# Reading a minibinder interface, one side chain at a time

Our target was an HNH nuclease domain-containing protein from Bacteroides.

Target sequence: MQVIELLYEHNKMIAMEEIWKDIEGSNGRYKISNIGRVMSKGVDARGHNRKEKILKPKNDGWGYLHVGIRMNGKTVNRKIHVLVADAFIGKRLKGMQIDHINGNKKDNCVNNLRIVTRYENYKNEVTYKRHPCKERGVIKMDLSGNVLCEYSSINEAARLNNSSTGNIWATCNGMYKTYHGFKWAFK

Starting minibinder sequence: QSMMELLEEAARRGESPAFERFVEELKAKGPGPSDRRIARAMAQFLYDNPDIPVMDRQVINLLIVIAQQ

In silico complex, binder last:
């Protein structure tokens, strides 16, 4: 009733513009936006205002983006998707995680985040059960257009080539001419 | 206001027939599951239904957080 309408209005505002919230525990030094940018501001050790700075995220080797932030006298690495979810969705119980809906771990817009249980993430990793958004086969080709390999799905192609499903998909759709030195097309 | 009442309102307000069915199935189980069980069921629903409208999905994310408290 009133609660549900407030939730829809909240999400409507988030969808319309970039909104900034303080990162909890940072004493006003860091902010997180609904599209996954982290801003540093606040006061340095001498009491002088710091310049506003958008932090450049780093990849953690598993594809997740993180930033180093100063908290309680030490640097803590924080994953950006968790910061976004904590600020714009809320904190979760232990054993629940945040998942990227489109599979692109660099897309940390809150609209691309969903809450999942650890069991669901484990099932996704172990059983390779993905949501069935694609059964279309793909063809890997050299730069001359010779077929090198065929795959039954984008997910298979990405797995066997240690590559991004999103980038293979984009190449198949003509957004890129090549990816990793190959041409890619739908069957 | 109970979690089930919130889910019913969200199903009516939203545009997801899949979520409407999910809520009706929860109601049909008799005395409702605990809020934490509802939260886990909603998380499973989001995993199983990535194509629902974005606004509905984000409201369900918020309801999961509420149900966990």
């Amino acid at each position: 009733m009133q609660v549900i309408e407030l939730l829809y209005e909240h999400n409507k505002m988030i969808a319309m513009e970039e909104i900034w919230k303080d990162i909890e525990g940072s004493n006003g030094r860091y902010k997180i936006s609904n599209i996954g940018r982290v801003m540093s501001k606040g006061v340095d050790a001498r009491g002088h205002n710091r310049k506003e700075k958008i932090l450049k995220p780093k990849n953690d080797g598993w594809g997740y983006l993180h930033v180093g932030i100063r908290m309680n006298g030490k640097t803590v690495n924080r994953k950006i998707h968790v910061l976004v979810a904590d600020a714009f969705i809320g904190k979760r119980l232990k054993g629940m995680q945040i998942d990227h809906i489109n599979g692109n771990k660099k897309d940390n817009c809150v609209n691309n985040l969903r809450i999942v249980t650890r069991y669901e993430n484990y099932k996704n990793e172990v059983t390779y059960k993905r949501h069935p958004c694609k059964e279309r086969g793909v063809i890997k080709m050299d730069l001359s257009g010779n077929v090198l390999c065929e795959y039954s799905s984008i997910n298979e192609a990405a797995r066997l080539n240690n590559s991004s499903t999103g980038n293979i998909w984009a190449t198949c759709n003509g957004m890129y001419k090549t990816y990793h030195g190959f041409k890619w097309a739908f069957k | 206001q109970s979690m089930m009442e919130l889910l019913e309102e969200a199903a009516r307000r939203g545009e997801s027939p899949a979520f409407e069915r999910f809520v009706e199935e929860l109601k049909a189980k008799g005395p409702g599951p605990s809020d934490r069980r509802i939260a886990r069921a909603m998380a499973q629903f989001l995993y199983d239904n990535p194509d629902i409208p974005v606004m509905d999905r984000q409201v369900i994310n918020l309801l999961i957080v509420i149900a966990q408290q």

Every structure and every verdict on binding here was predicted by computer, and none was measured.

## 1. Gln68Glu

We began on the binder's fourth helix with Gln68Glu, and predicted affinity hardly moved. Glutamine had touched target Arg92, Leu93 and Met96 and hydrogen-bonded to the Leu93 backbone. Glutamate kept all of that except the Arg92 contact, while binder Glu9 lost touch with target Met1. The site seemed to tolerate a charge, but without a gain, the starting design remained our best so far, the incumbent.

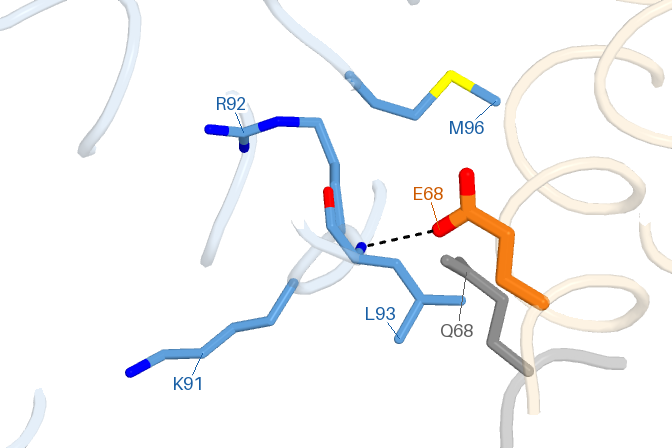
Gln68Glu beside target Arg92, Leu93 and Met96, with the old side chain gray, the new one orange and target residues blue. In every panel, a dashed line is a polar contact in that particular model; a bond that most other predictions lack is treated as absent in the text.

## 2. Leu63Arg

Leu63Arg, on the same helix, was predicted to destabilize the complex severely. Leucine had rested against target Ile4 and Leu7; with arginine, the binder could not be placed reliably. A long, charged side chain probably suited this greasy patch poorly, and leucine stayed.

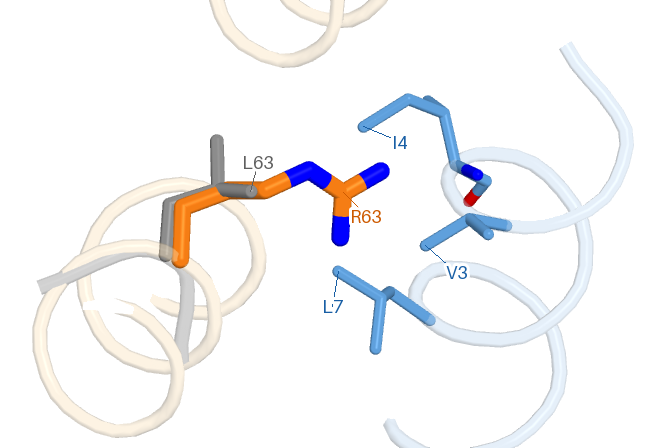
Leu63Arg, overlaid on the earlier design's pose, near target Val3, Ile4 and Leu7.

## 3. Ile64Val

Next door, Ile64Val was computed to be neutral. Isoleucine had touched target Ile115, and valine did too, adding target Met96. A slightly smaller branched side chain apparently did the same job, and the incumbent stood.

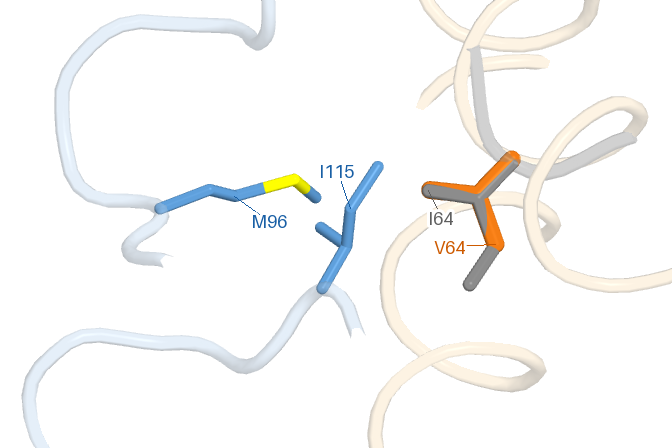
Ile64Val with target Met96 and Ile115.

## 4. Ala43Arg

On the third helix, Ala43Arg was computed to be highly unfavorable and was dropped. Alanine's methyl group had nestled against target Ile115 and Val116. The variant gave no trustworthy arrangement to inspect, so we could only infer that arginine brought too much bulk or charge.

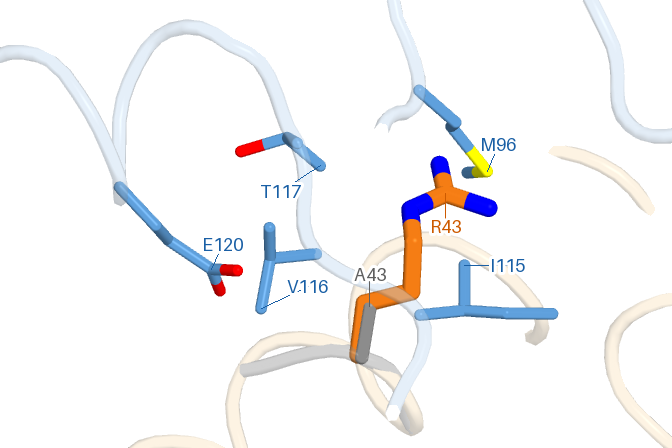
Ala43Arg, superimposed on the earlier design's pose, near target Ile115, Val116 and Glu120.

## 5. Arg40Gln

One turn away, Arg40Gln left predicted binding much the same. Both side chains lay against target Met96, which suggested that this contact did not need a positive charge. Binder Glu9 again parted from target Met1, and the change was not kept.

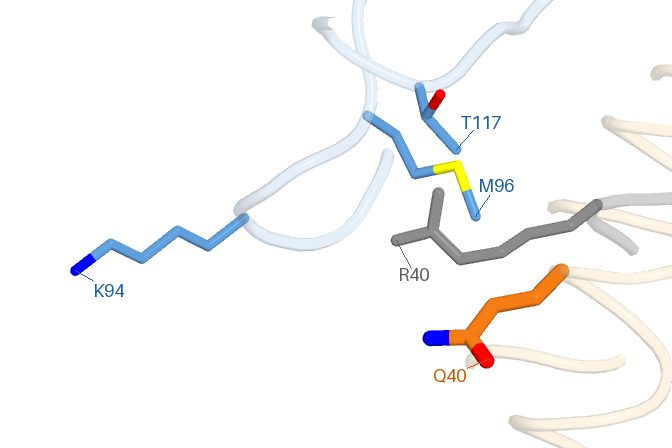
Arg40Gln with target Lys94, Met96 and Thr117.

## 6. Leu6Glu

That brought us to the first helix and Leu6Glu, where predicted affinity fell. Leucine had covered target Val3 and Ile4, whereas glutamate reached only Val3. The likely cost was lost hydrophobic contact, perhaps compounded by a charge beside nonpolar groups. The incumbent held.

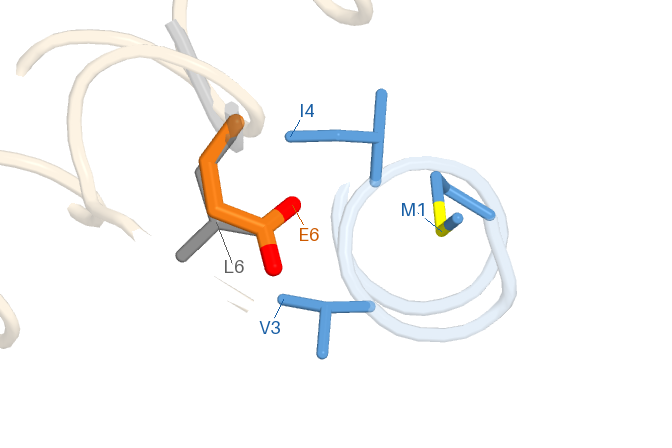
Leu6Glu beside target Met1, Val3 and Ile4.

## 7. Val65Glu

Back on the fourth helix, Val65Glu was predicted to diminish binding greatly. Valine had sat against target Ile89 and Gly90, and with glutamate no convincing complex emerged. A carboxylate is costly to strip of water, and this surface probably offered little in return. Valine remained.

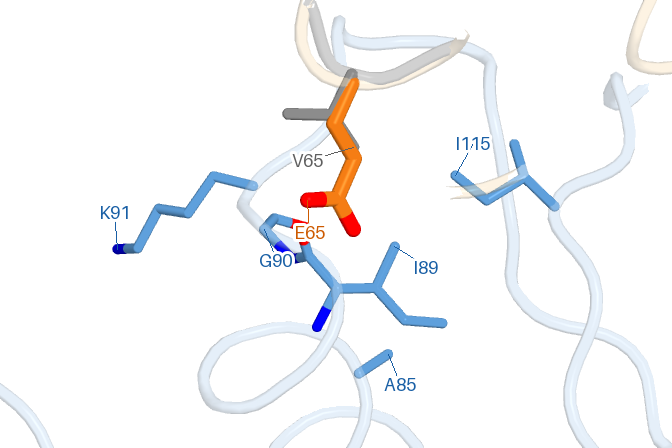
Val65Glu, placed on the earlier design's pose, near target Ile89, Gly90 and Lys91.

## 8. Gln58Leu

Earlier in that helix, Gln58Leu was predicted to boost binding. Glutamine had touched target Asn11 and hydrogen-bonded to the backbone of target Val110. Leucine gave up that bond but lay against both Asn11 and target Asn111, while binder Val54 picked up target Trp169.

How could losing a hydrogen bond help? Such a bond must repay the loss of bonds to water, so a well-fitting nonpolar group may have been the better bargain. This design became the incumbent.

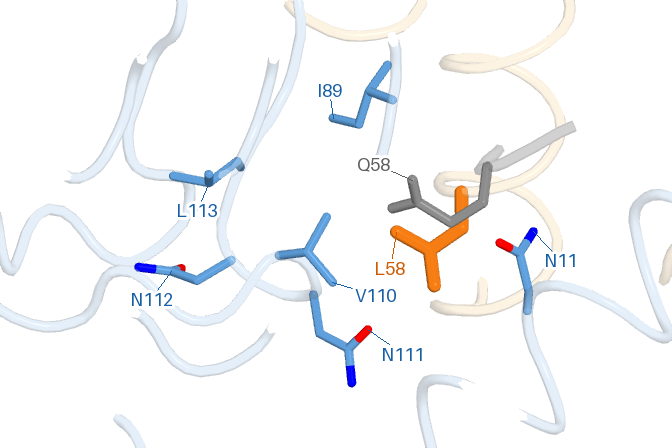
Gln58Leu among target Asn11, Val110 and Asn111.

## 9. Val65Tyr

With Leu58 in place, the Val65Tyr variant was expected to be a much weaker binder, and it was set aside. Tyrosine kept target Gly90 and reached Lys91, but lost valine's contact with Ile89. Elsewhere, binder Val54 left target Trp169, and binder Arg13 settled against target Glu5. Taken with glutamate, the large ring suggested that position 65 needed something both compact and nonpolar.

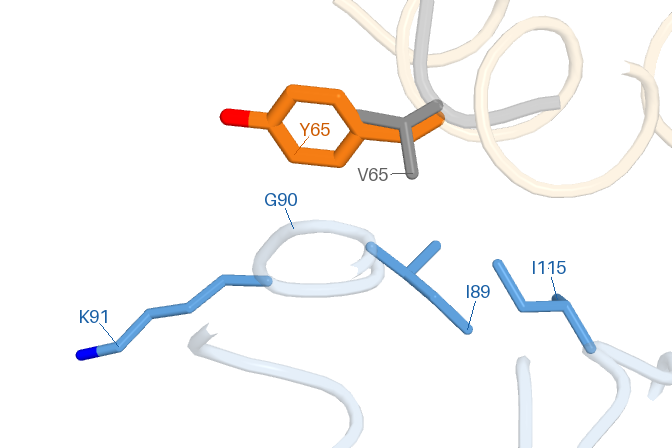
Val65Tyr with target Ile89, Gly90 and Lys91.

## 10. Leu6Val

Leu6Val, in the first helix, was computed to be unfavorable. Valine held on to target Ile4 and lost Val3, the reverse of what glutamate had done. Being hydrophobic was apparently not enough: of the residues tried, only leucine spanned both neighbors, and it stayed.

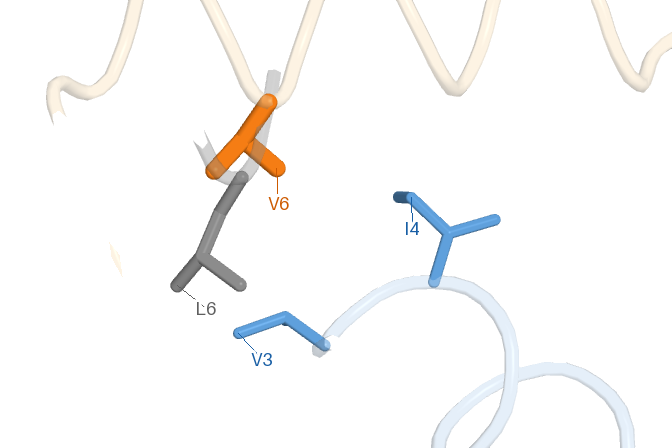
Leu6Val beside target Val3 and Ile4.

## 11. Ala10Asn

A turn along, Ala10Asn made no real difference to predicted affinity. Either residue touched target Ile4, but other contacts shifted. Binder Arg13, Ala43 and Leu46 gained contact with target Glu5, Ile115 and Arg114, respectively. Meanwhile, binder Leu6 slipped off target Ile4, and binder Arg57 lost its hydrogen bond to the target's Asn111 backbone. These shifts may have canceled out, and alanine was retained.

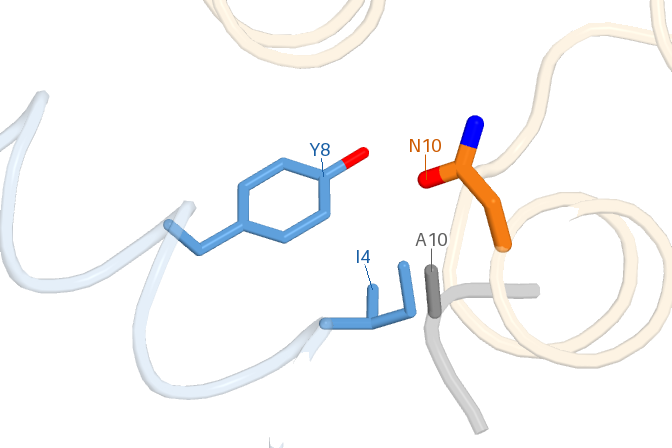
Ala10Asn near target Ile4 and Tyr8.

## 12. Leu62Gln

In the middle of the fourth helix, Leu62Gln was predicted to stabilize the complex greatly. Leucine had leaned on target Leu7 and Ile89. Glutamine preserved those contacts and added hydrogen bonds to target Asn11 and the backbone of target Phe88. Binder Val65 also reached target Lys91, although binder Leu46 lost its backbone hydrogen bond to target Arg114, and binder Val54 and Leu58 parted from target Trp169 and Asn111, respectively.

Notice that this was the opposite swap to step 8. Here the amide probably paid off because it found partners without sacrificing leucine's nonpolar contacts. The new incumbent carried both Leu58 and Gln62.

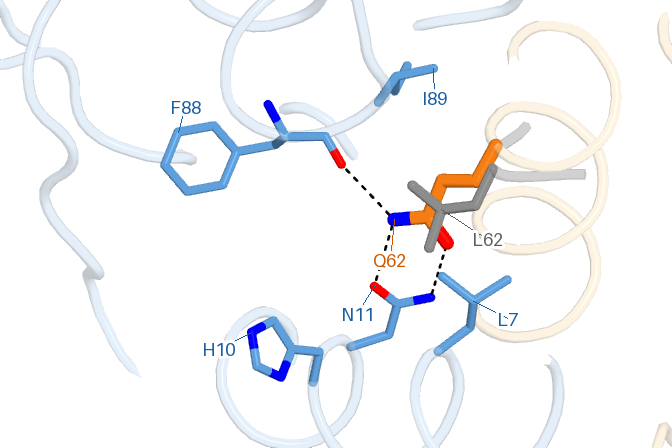
Leu62Gln among target Leu7, Asn11, Phe88 and Ile89.

## 13. Glu25Arg

On the second helix, Glu25Arg left predicted affinity about level. Neither residue made lasting contact with the target, which probably explained why even a charge reversal mattered so little. It was not carried forward.

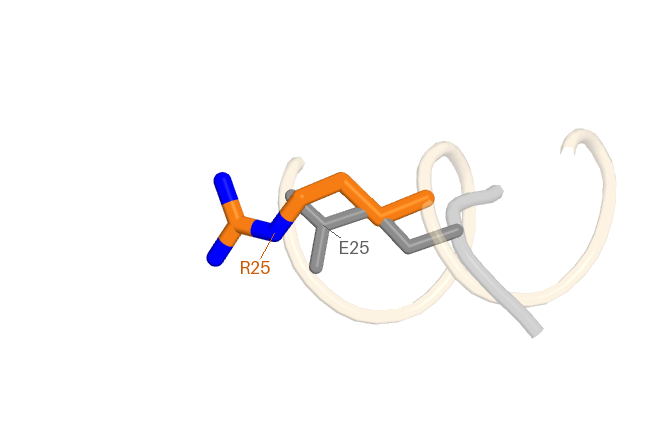
Glu25Arg, with no target residue near enough to draw.

## 14. Ile64Met

With Ile64Met, on the fourth helix, predicted affinity fell sharply. Methionine touched target Ile115, as isoleucine had. Binder Val65 lost target Lys91, yet the backbones of binder Leu46 and Tyr47 gained hydrogen bonds to target Arg114, so the contacts did not explain the fall. Valine's earlier tolerance hinted that branching near the backbone mattered, though that was in the starting design. Isoleucine stayed.

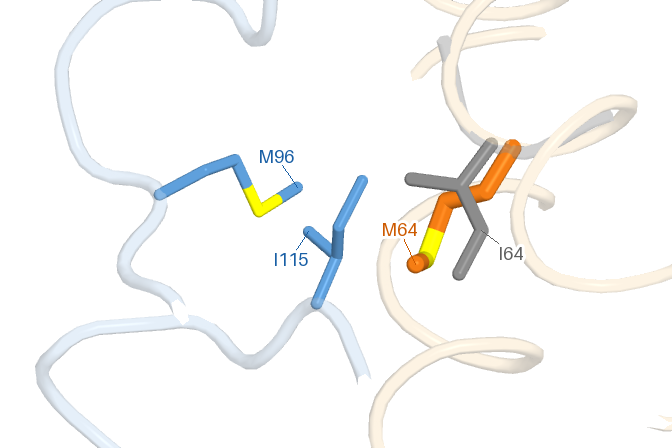
Ile64Met with target Met96 and Ile115.

## 15. Ala11Gly

Ala11Gly, in the first helix, was computed to be neither favorable nor unfavorable. The position had no persistent target contact before or after. Glycine often loosens a helix, but no clear penalty appeared, and the incumbent was unchanged.

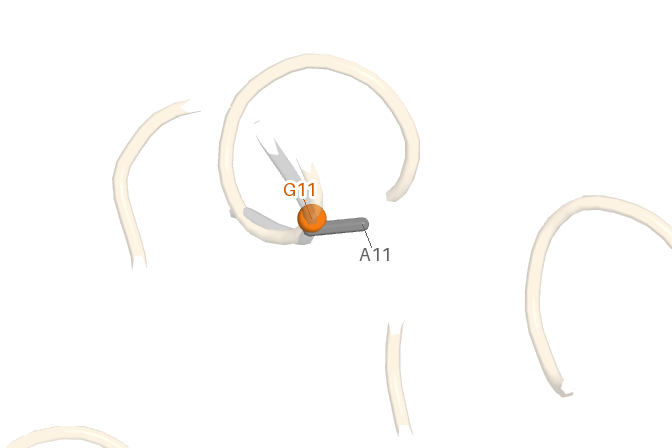
Ala11Gly, with no target residue within drawing range.

## What this target wanted

The best design was the incumbent from step 12. Carrying Gln58Leu and Leu62Gln, it was expected to be a far stronger binder than the start, and its interface was predicted with confidence.

Final sequence: QSMMELLEEAARRGESPAFERFVEELKAKGPGPSDRRIARAMAQFLYDNPDIPVMDRLVINQLIVIAQQ

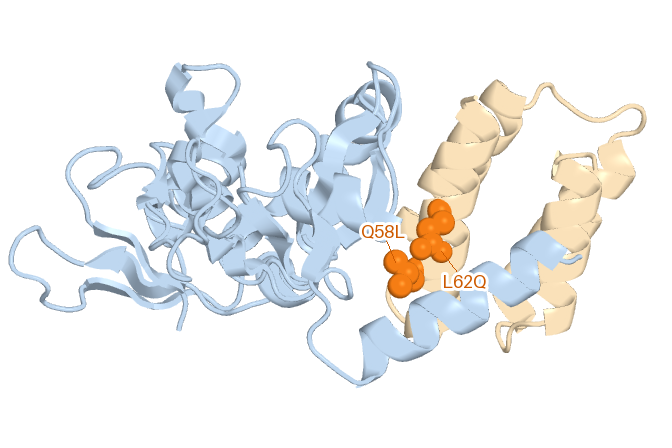
The final complex, with the target pale blue, the binder pale orange and the side chains from Gln58Leu and Leu62Gln as orange spheres.

The binder's fourth helix carried most of the interface. There, the predictions favored leucine at 58 against target Asn11, and glutamine at 62, combining nonpolar contact with hydrogen bonds to target Asn11 and Phe88. They also favored leucine at 63, isoleucine or valine at 64, and compact valine at 65. Binder Met55 and Val59 lay along the target's first helix, while binder Asp56, Arg57 and Asn61 supplied hydrogen bonds, though none of these was varied.

Beyond that helix, the predictions favored leucine at binder position 6, spanning target Val3 and Ile4, and alanine over arginine at 43. Binder positions 10, 11, 25, 40 and 68 each tolerated the change tried. What the predictions warned against was charge at 6, 43, 63 or 65, a shorter side chain at 6, methionine at 64 and a bulky ring at 65.